Client: Which surface of the target, a sulfurtransferase from Gammaproteobacteria, does this 69-residue minibinder cover?

The target sequence is MVLGIHDDDETKAFHDWTEAQAEALAQKMGLSLSDAHWQVIKFLRVQFENTGPSSRAHEVAEGLEERFAAEGGLKYLYRLFPGGPVTQGCQLAGVPVPPDSTNPSFGSVA

The starting binder is QQAAEEFTEEDRIFFQRMARDMMAYMQGFMEAEAAEAQQHGGGARRQRRQRFLRFFRRMYRLLRRYLQQ

Modelled complex:
């Protein structure tokens, strides 16, 4: 956090986040959160806290693959998050999803 | 290759999503490269490109192994 002290929507979502909210969202995604999922979620939250939002999905993906290389890297990450570790991981972690992390999905309003 | 690398049907679905993500990552990287070309930040930019290309190649090899079965 370098520019302002004022809450914006991204900072508020990060601070208001709870594990119960993440579990509720995971159920909507069809995911059961294991200890492995929580390690990824917590990594993403620490990364946001240290460096702020990532503007590009590949930067998040590179960090995840490097952090979890010993566990199996990309294959491991996509098995945990079949909708994409960047997209689903950031959603569950309550951090901004880089705009280019989704295939041209509708950003559905329903 | 080792028997431990056998892919399941569930792995197939994951790799379809990986292919879509690969396109997004390349596009985002290309946009970042264009923005930084105006600044001429040689050393740091080269390291980020090398890091991205290693990452992208690993992703591509994993997807390719699935497709070859």
């Amino acid at each position: 956090m370098v520019l302002g002290i004022h809450d914006d929507d991204e900072t508020k979502a990060f601070h208001d986040w709870t594990e119960a909210q993440a579990e509720a969202l995971a159920q909507k995604m069809g995911l059961s959160l294991s200890d492995a999922h929580w390690q990824v979620i917590k990594f993403l939250r620490v990364q946001f806290e240290n460096t702020g939002p990532s503007s590009r999905a590949h930067e998040v993906a590179e960090g995840l693959e490097e952090r979890f290389a010993a566990e199996g890297g990309l294959k491991y990450l996509y098995r945990l998050f079949p909708g994409g570790p960047v997209t689903q991981g950031c959603q569950l972690a309550g951090v901004p999803v880089p705009p280019d992390s989704t295939n041209p999905s509708f950003g559905s309003v329903a | 290759q080792q028997a431990a690398e056998e892919f399941t049907e569930e792995d197939r679905i994951f790799f379809q999503r990986m292919a879509r993500d690969m396109m997004a990552y390349m596009q985002g990287f290309m946009e970042a490269e264009a923005a930084e070309a105006q600044q001429h930040g040689g050393g740091a930019r080269r390291q980020r490109r090398q890091r991205f290309l290693r990452f992208f190649r690993r992703m591509y090899r994993l997807l390719r192994r699935y497709l070859q079965q």

Consultant: It covers a mostly helical patch running from target His58 past acidic Glu62, Glu65 and Glu66 to Leu74, Lys75, Tyr78 and Arg79, with loops at the edges. The binder's first helix lies across target Tyr78 and His58, and its second faces the glutamates and Leu74. All structures and binding changes here are computed, not measured. Each candidate is compared with the parent, the best design so far.

Client: How does Asp21Tyr/Tyr25Leu/Gly28Tyr compare with the parent? Binder Asp21 hydrogen-bonds to target Tyr78, Tyr25 rests against target Ala57, His58 and Ala61, and Gly28 grazes target Arg56, His58 and Asp100.

Consultant: Its predicted affinity falls far short, and no reliable bound arrangement emerges. Lost contacts and crowding from the new rings are plausible causes, but the mutations cannot be separated.

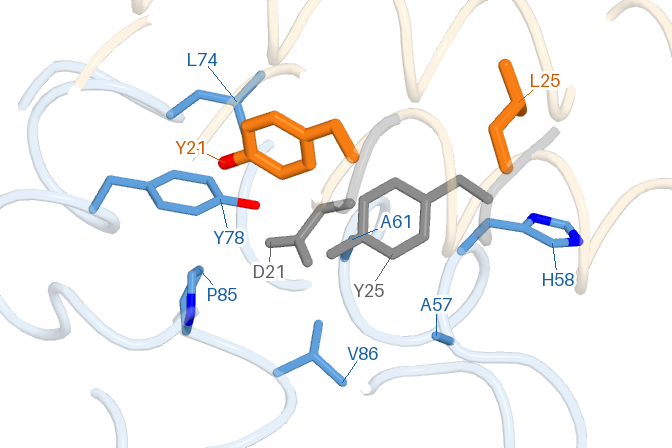
Tyr25Leu and Asp21Tyr are overlaid on the parent's pose near target His58, Ala61 and Tyr78, with old side chains gray, new ones orange and target residues blue. In every panel, a dashed line is a polar contact in that particular model; some don't hold up in repeat predictions, and the text doesn't count them.

Client: Does Asp21Lys/Phe52Glu/Phe55Tyr improve the fit? Besides Asp21's bond to target Tyr78, it involves Phe52, against target His58 and Glu62, and Phe55, against target Ala61, Glu62, Glu65 and Leu74.

Consultant: No, predicted binding worsens greatly, leaving the binder's placement uncertain. One possible cause is a glutamate replacing a ring beside acidic target Glu62.

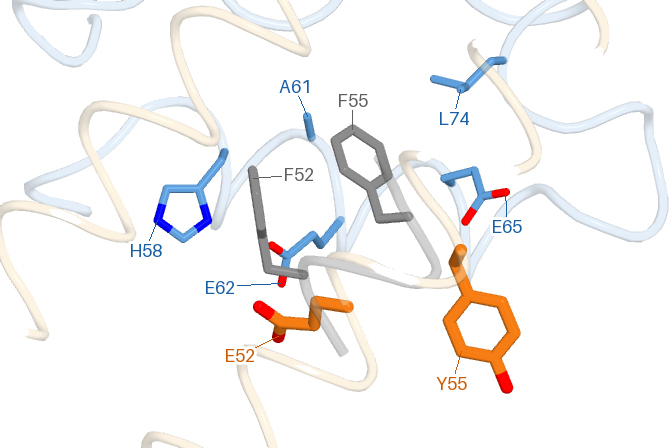
Phe55Tyr and Phe52Glu are overlaid on the parent's pose near target His58, Glu62 and Leu74.

Client: What is the outcome of Met18Leu? The methionine leans on target Tyr78.

Consultant: Impaired binding is predicted. Leucine still touches that tyrosine, but binder Phe7 loses target Lys75 and binder Phe14 loses target Pro82. Perhaps the branched side chain shifts its neighbours.

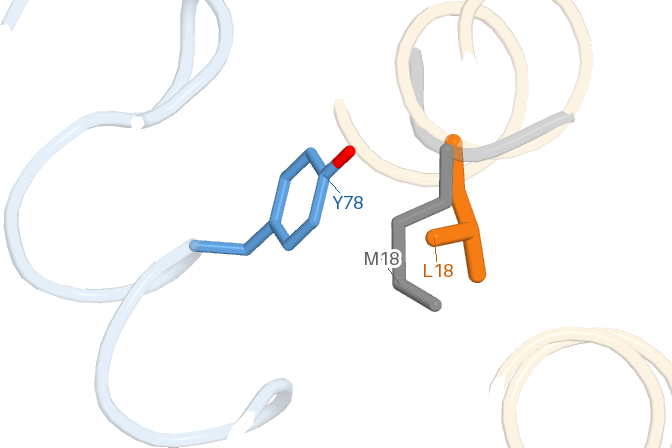
Met18Leu is shown beside target Tyr78.

Client: How does Asp11Glu/Asp21Ile/Arg58His compare? Binder Asp11 and Arg58 form salt bridges with target Arg79 and Glu65 respectively, and Asp21 bonds to target Tyr78.

Consultant: It falls far below the parent in predicted affinity, without a dependable pose. Isoleucine's side chain cannot hydrogen-bond, and histidine is shorter than arginine and mostly neutral, so either could contribute.

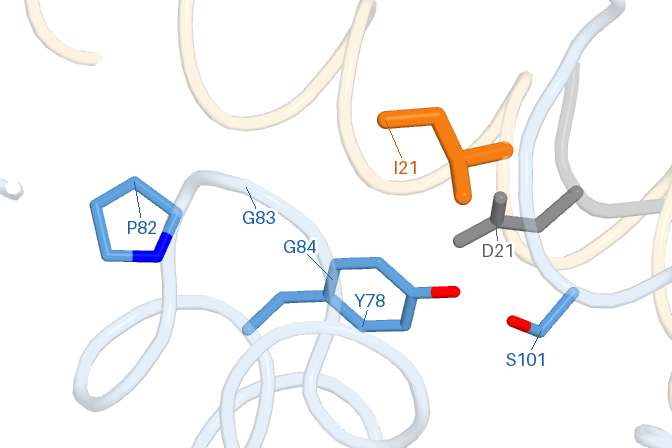
Asp21Ile is overlaid on the parent's pose near target Tyr78, Pro82 and Gly83.

Client: Does Glu5Tyr/Glu31Asp/Arg51Ile improve complementarity? Binder Glu5 brushes target Lys75, Glu31 pairs with target Arg56, and Arg51 bridges target Glu62 and Glu66.

Consultant: No, modelled binding is much worse, and the complex is unresolved. Removing a positive charge from that acidic patch is a reasonable suspect.

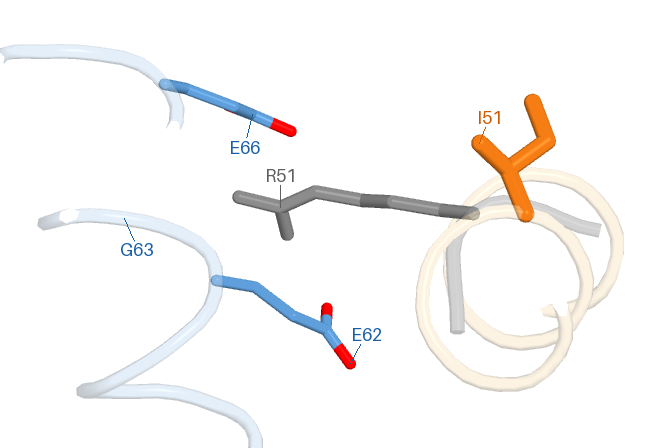
Arg51Ile is overlaid on the parent's pose near target Glu62 and Glu66.

Client: Characterise Phe14Arg/Met18Ile/Arg20Lys. Binder Phe14 lies against target Tyr78, Arg79 and Pro82, Met18 shares that tyrosine, and Arg20 has no lasting partner.

Consultant: Severely impaired binding is predicted, with no trustworthy placement. The new arginine may sacrifice aromatic packing while repelling target Arg79, though the isoleucine could also matter.

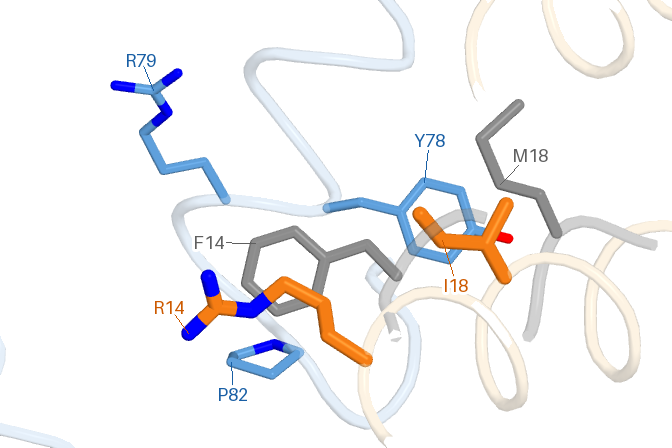
Phe14Arg and Met18Ile are shown with target Tyr78, Arg79 and Pro82.

Client: How does Phe7Asn/Arg17Leu/Phe55Gln measure up? Binder Phe7 touches target Lys75, Arg17 bonds to the backbone of target Pro82 and touches Gly83, and Phe55 sits among target Ala61, Glu62, Glu65 and Leu74.

Consultant: It trails the parent badly in computed affinity and finds no convincing pose. Trading both rings for smaller amides probably gives up useful nonpolar packing.

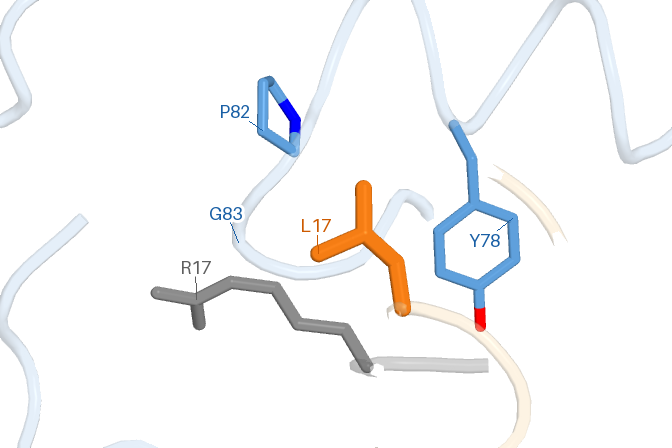
Arg17Leu is shown with target Tyr78, Pro82 and Gly83.

Client: Does Ala24Leu/Tyr25Ala/Gly28Ser fit better? Binder Ala24 and Gly28 skim target Asp100, while Tyr25 covers target Ala57, His58 and Ala61.

Consultant: No, predicted binding drops sharply, and the new contacts are unknown. Removing the tyrosine ring may leave a hollow, but this candidate isolates nothing.

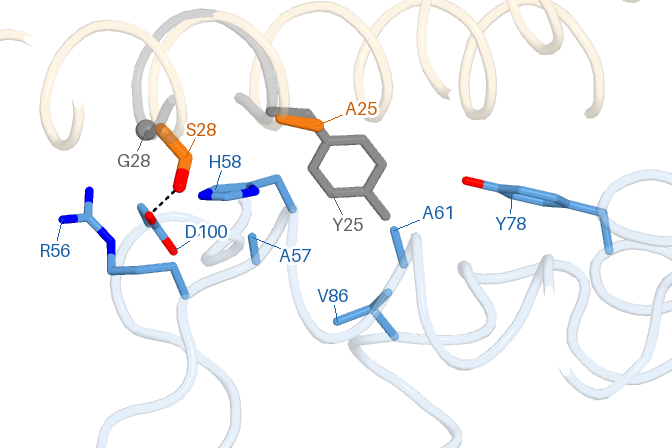
Tyr25Ala and Gly28Ser are shown with target Ala57, His58, Ala61 and Asp100.

Client: What comes of Arg51Gln alone, at the arginine bridging target Glu62 and Glu66?

Consultant: Greatly impaired binding in the prediction, with no settled pose. Glutamine is polar but neutral, which suggests that the charge matters, and that Arg51Ile could have been enough to cause its candidate's decline.

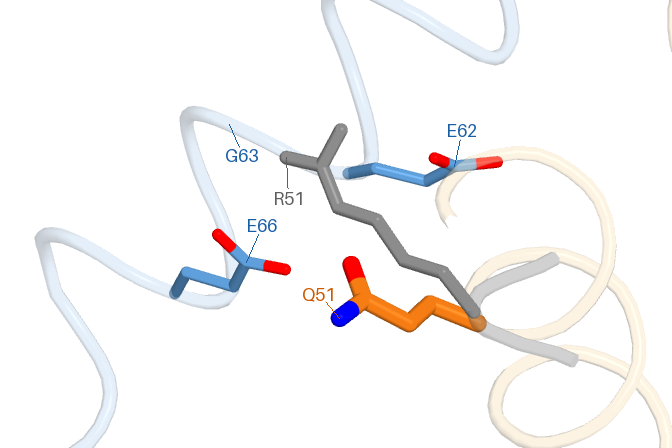
Arg51Gln is overlaid on the parent's pose near target Glu62 and Glu66.

Client: How does Arg17Gln compare? This is the arginine touching target Gly83 and bonding to the backbone of Pro82.

Consultant: It is predicted to outperform the parent, and it is carried forward. Glutamine keeps the Gly83 contact without the hydrogen bond. Binder Arg58 gains packing against target Glu65, while Phe7 leaves target Lys75. These contacts do not readily explain the gain.

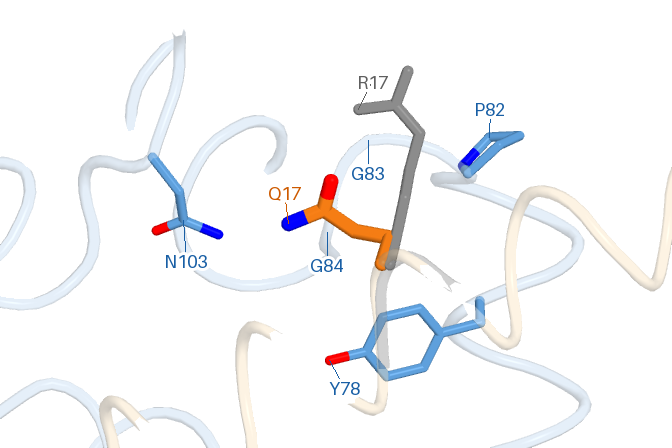
Arg17Gln is shown with target Pro82, Gly83 and Gly84.

Client: Does Phe14Leu/Asp21Ser/Tyr25Trp improve on this new parent? Binder Phe14 and Asp21 both engage target Tyr78, and Tyr25 meets target Ala57, His58 and Ala61.

Consultant: No, computed binding is far weaker, with no credible arrangement. Smaller side chains may leave target Tyr78 poorly covered, and tryptophan may be too broad for the tyrosine's place.

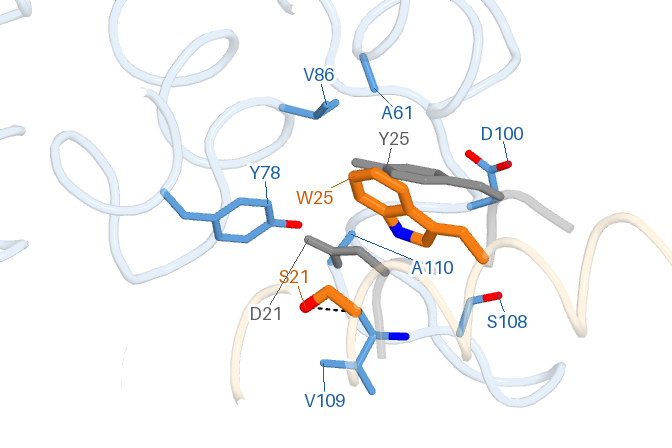
Tyr25Trp and Asp21Ser are shown with target Ala61, Tyr78 and Val86.

Client: Characterise Phe14Trp/Glu31Arg/Gln47Arg. Binder Phe14 contacts target Tyr78, Arg79 and Pro82, Glu31 forms a salt bridge with target Arg56, and Gln47 makes no persistent contact.

Consultant: Improved binding is predicted, so all three mutations join the parent. Trp14 keeps the old contacts and reaches target Lys75, which binder Phe7 also regains. Neither new arginine holds the target, and the Arg56 bridge is gone. The larger ring is a plausible explanation, though it is not tested alone.

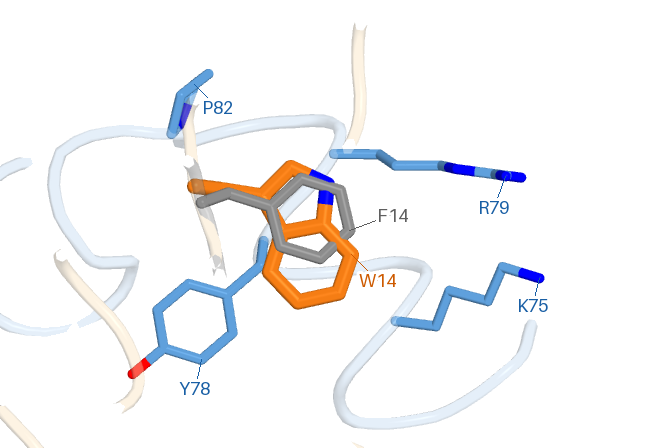
Phe14Trp is shown with target Lys75, Tyr78, Arg79 and Pro82.

Client: Where does Arg51Glu/Phe52Leu/Leu62Gln stand? Binder Arg51 pairs with target Glu62 and Glu66, Phe52 touches target His58, and Leu62 rests on target Leu74 and Lys75.

Consultant: Far short of the parent in expected affinity, and its pose is unreliable. Reversing the charge probably repels the glutamates, consistent with the other replacements of Arg51, and lost packing may add to the cost.

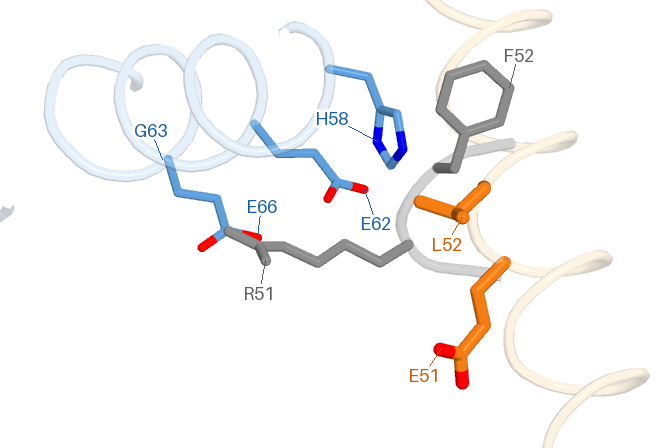
Arg51Glu and Phe52Leu are shown with target His58, Glu62 and Glu66.

Client: Does Glu5Arg/Gly28Ser/Ala32Met improve complementarity? Binder Glu5 now has no regular partner, Gly28 only grazes target Arg56, His58 and Asp100, and Ala32 touches target Arg56.

Consultant: Yes, predicted binding improves, and this becomes the parent. Ser28 hydrogen-bonds to the backbone of target Ala57 and His58 and to the side chains of His58 and Asp100. Met32 spans target Arg56 and His58, while Arg5 stays unengaged. Serine and methionine seem to fill unused space, though neither can be credited alone. The earlier candidate containing Gly28Ser may therefore have suffered from its other mutations.

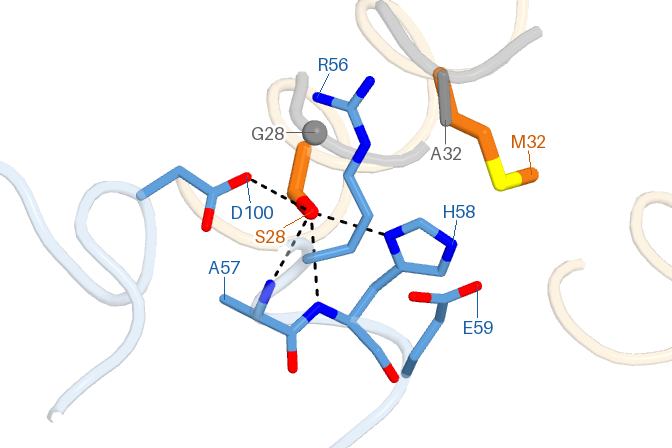
Gly28Ser and Ala32Met are shown with target Arg56, Ala57, His58 and Asp100.

Client: What is the outcome of Phe52His? The phenylalanine lies against target His58 and Glu62.

Consultant: Strongly impaired binding is predicted. Histidine still meets target His58 and hydrogen-bonds to Glu62, while binder Phe55 gains target Leu74 and Tyr66 bonds to target Lys75. However, binder Glu6 and Phe7 lose that lysine, and Trp14 loses target Pro82. The new bonds apparently cannot replace nonpolar packing.

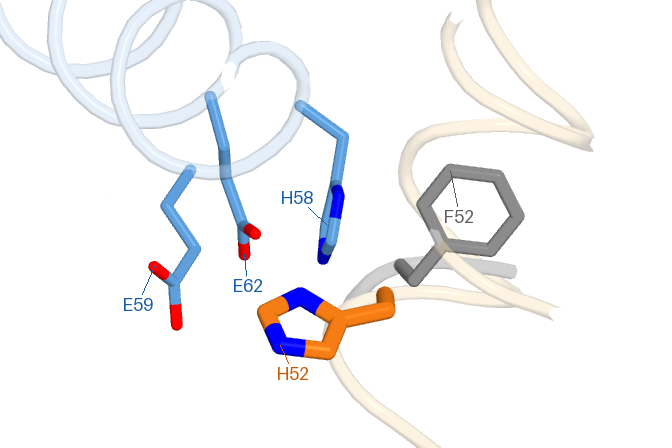
Phe52His is shown with target His58, Glu59 and Glu62.

Client: How does Arg20Ala compare? That binder arginine has no stable contact with the target.

Consultant: It matches the parent closely in predicted affinity and is not kept. Alanine just brushes target Thr102, so this position seems to contribute little.

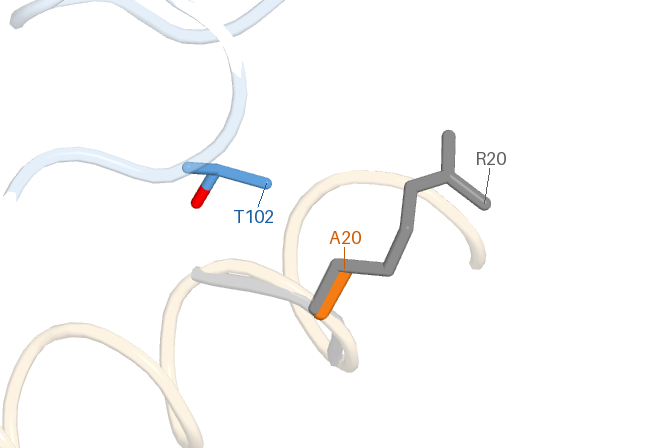
Arg20Ala is shown beside target Thr102.

Client: Which design comes out best overall?

Consultant: The one carrying Glu5Arg/Phe14Trp/Arg17Gln/Gly28Ser/Glu31Arg/Ala32Met/Gln47Arg. It is predicted to bind far better than the starting design, with a confidently modelled interface.

Its sequence is QQAAREFTEEDRIWFQQMARDMMAYMQSFMRMEAAEAQQHGGGARRRRRQRFLRFFRRMYRLLRRYLQQ

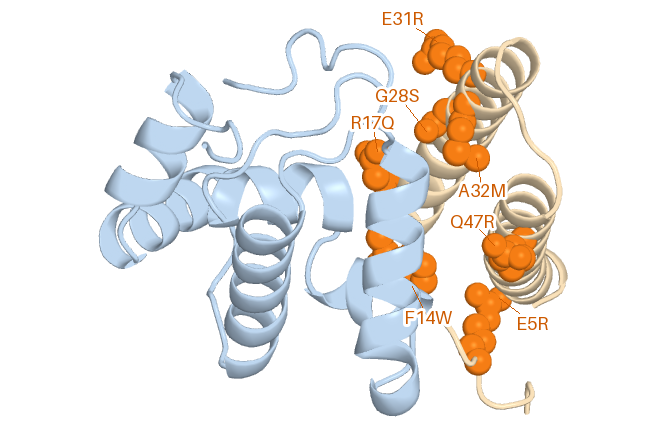
The whole final complex is shown with the target pale blue, the binder pale orange and side chains that differ from the start as orange spheres.

Client: What does this target want from a binder?

Consultant: On the binder's first helix, the predictions favor a large aromatic at 14, methionine at 18 and aspartate at 21 around target Tyr78, with glutamine over arginine at 17. Around target His58 they favor tyrosine at 25, a small hydrogen-bonding serine at 28 and a flexible methionine at 32. On the second helix, they favor arginine at 51 facing target Glu62 and Glu66, and a nonpolar ring at 52. The best design also retains hydrophobic Phe55, Met59 and Leu62, and the salt bridges from Asp11 and Arg58.

The evidence is firmest at binder positions 17, 18, 51 and 52, where single mutations shift the outcome, while position 20 tolerates alanine. The predictions argue against neutralising or reversing the charge at 51, putting a polar residue at 52 or branching at 18, and, less certainly, against stripping away the other aromatic rings.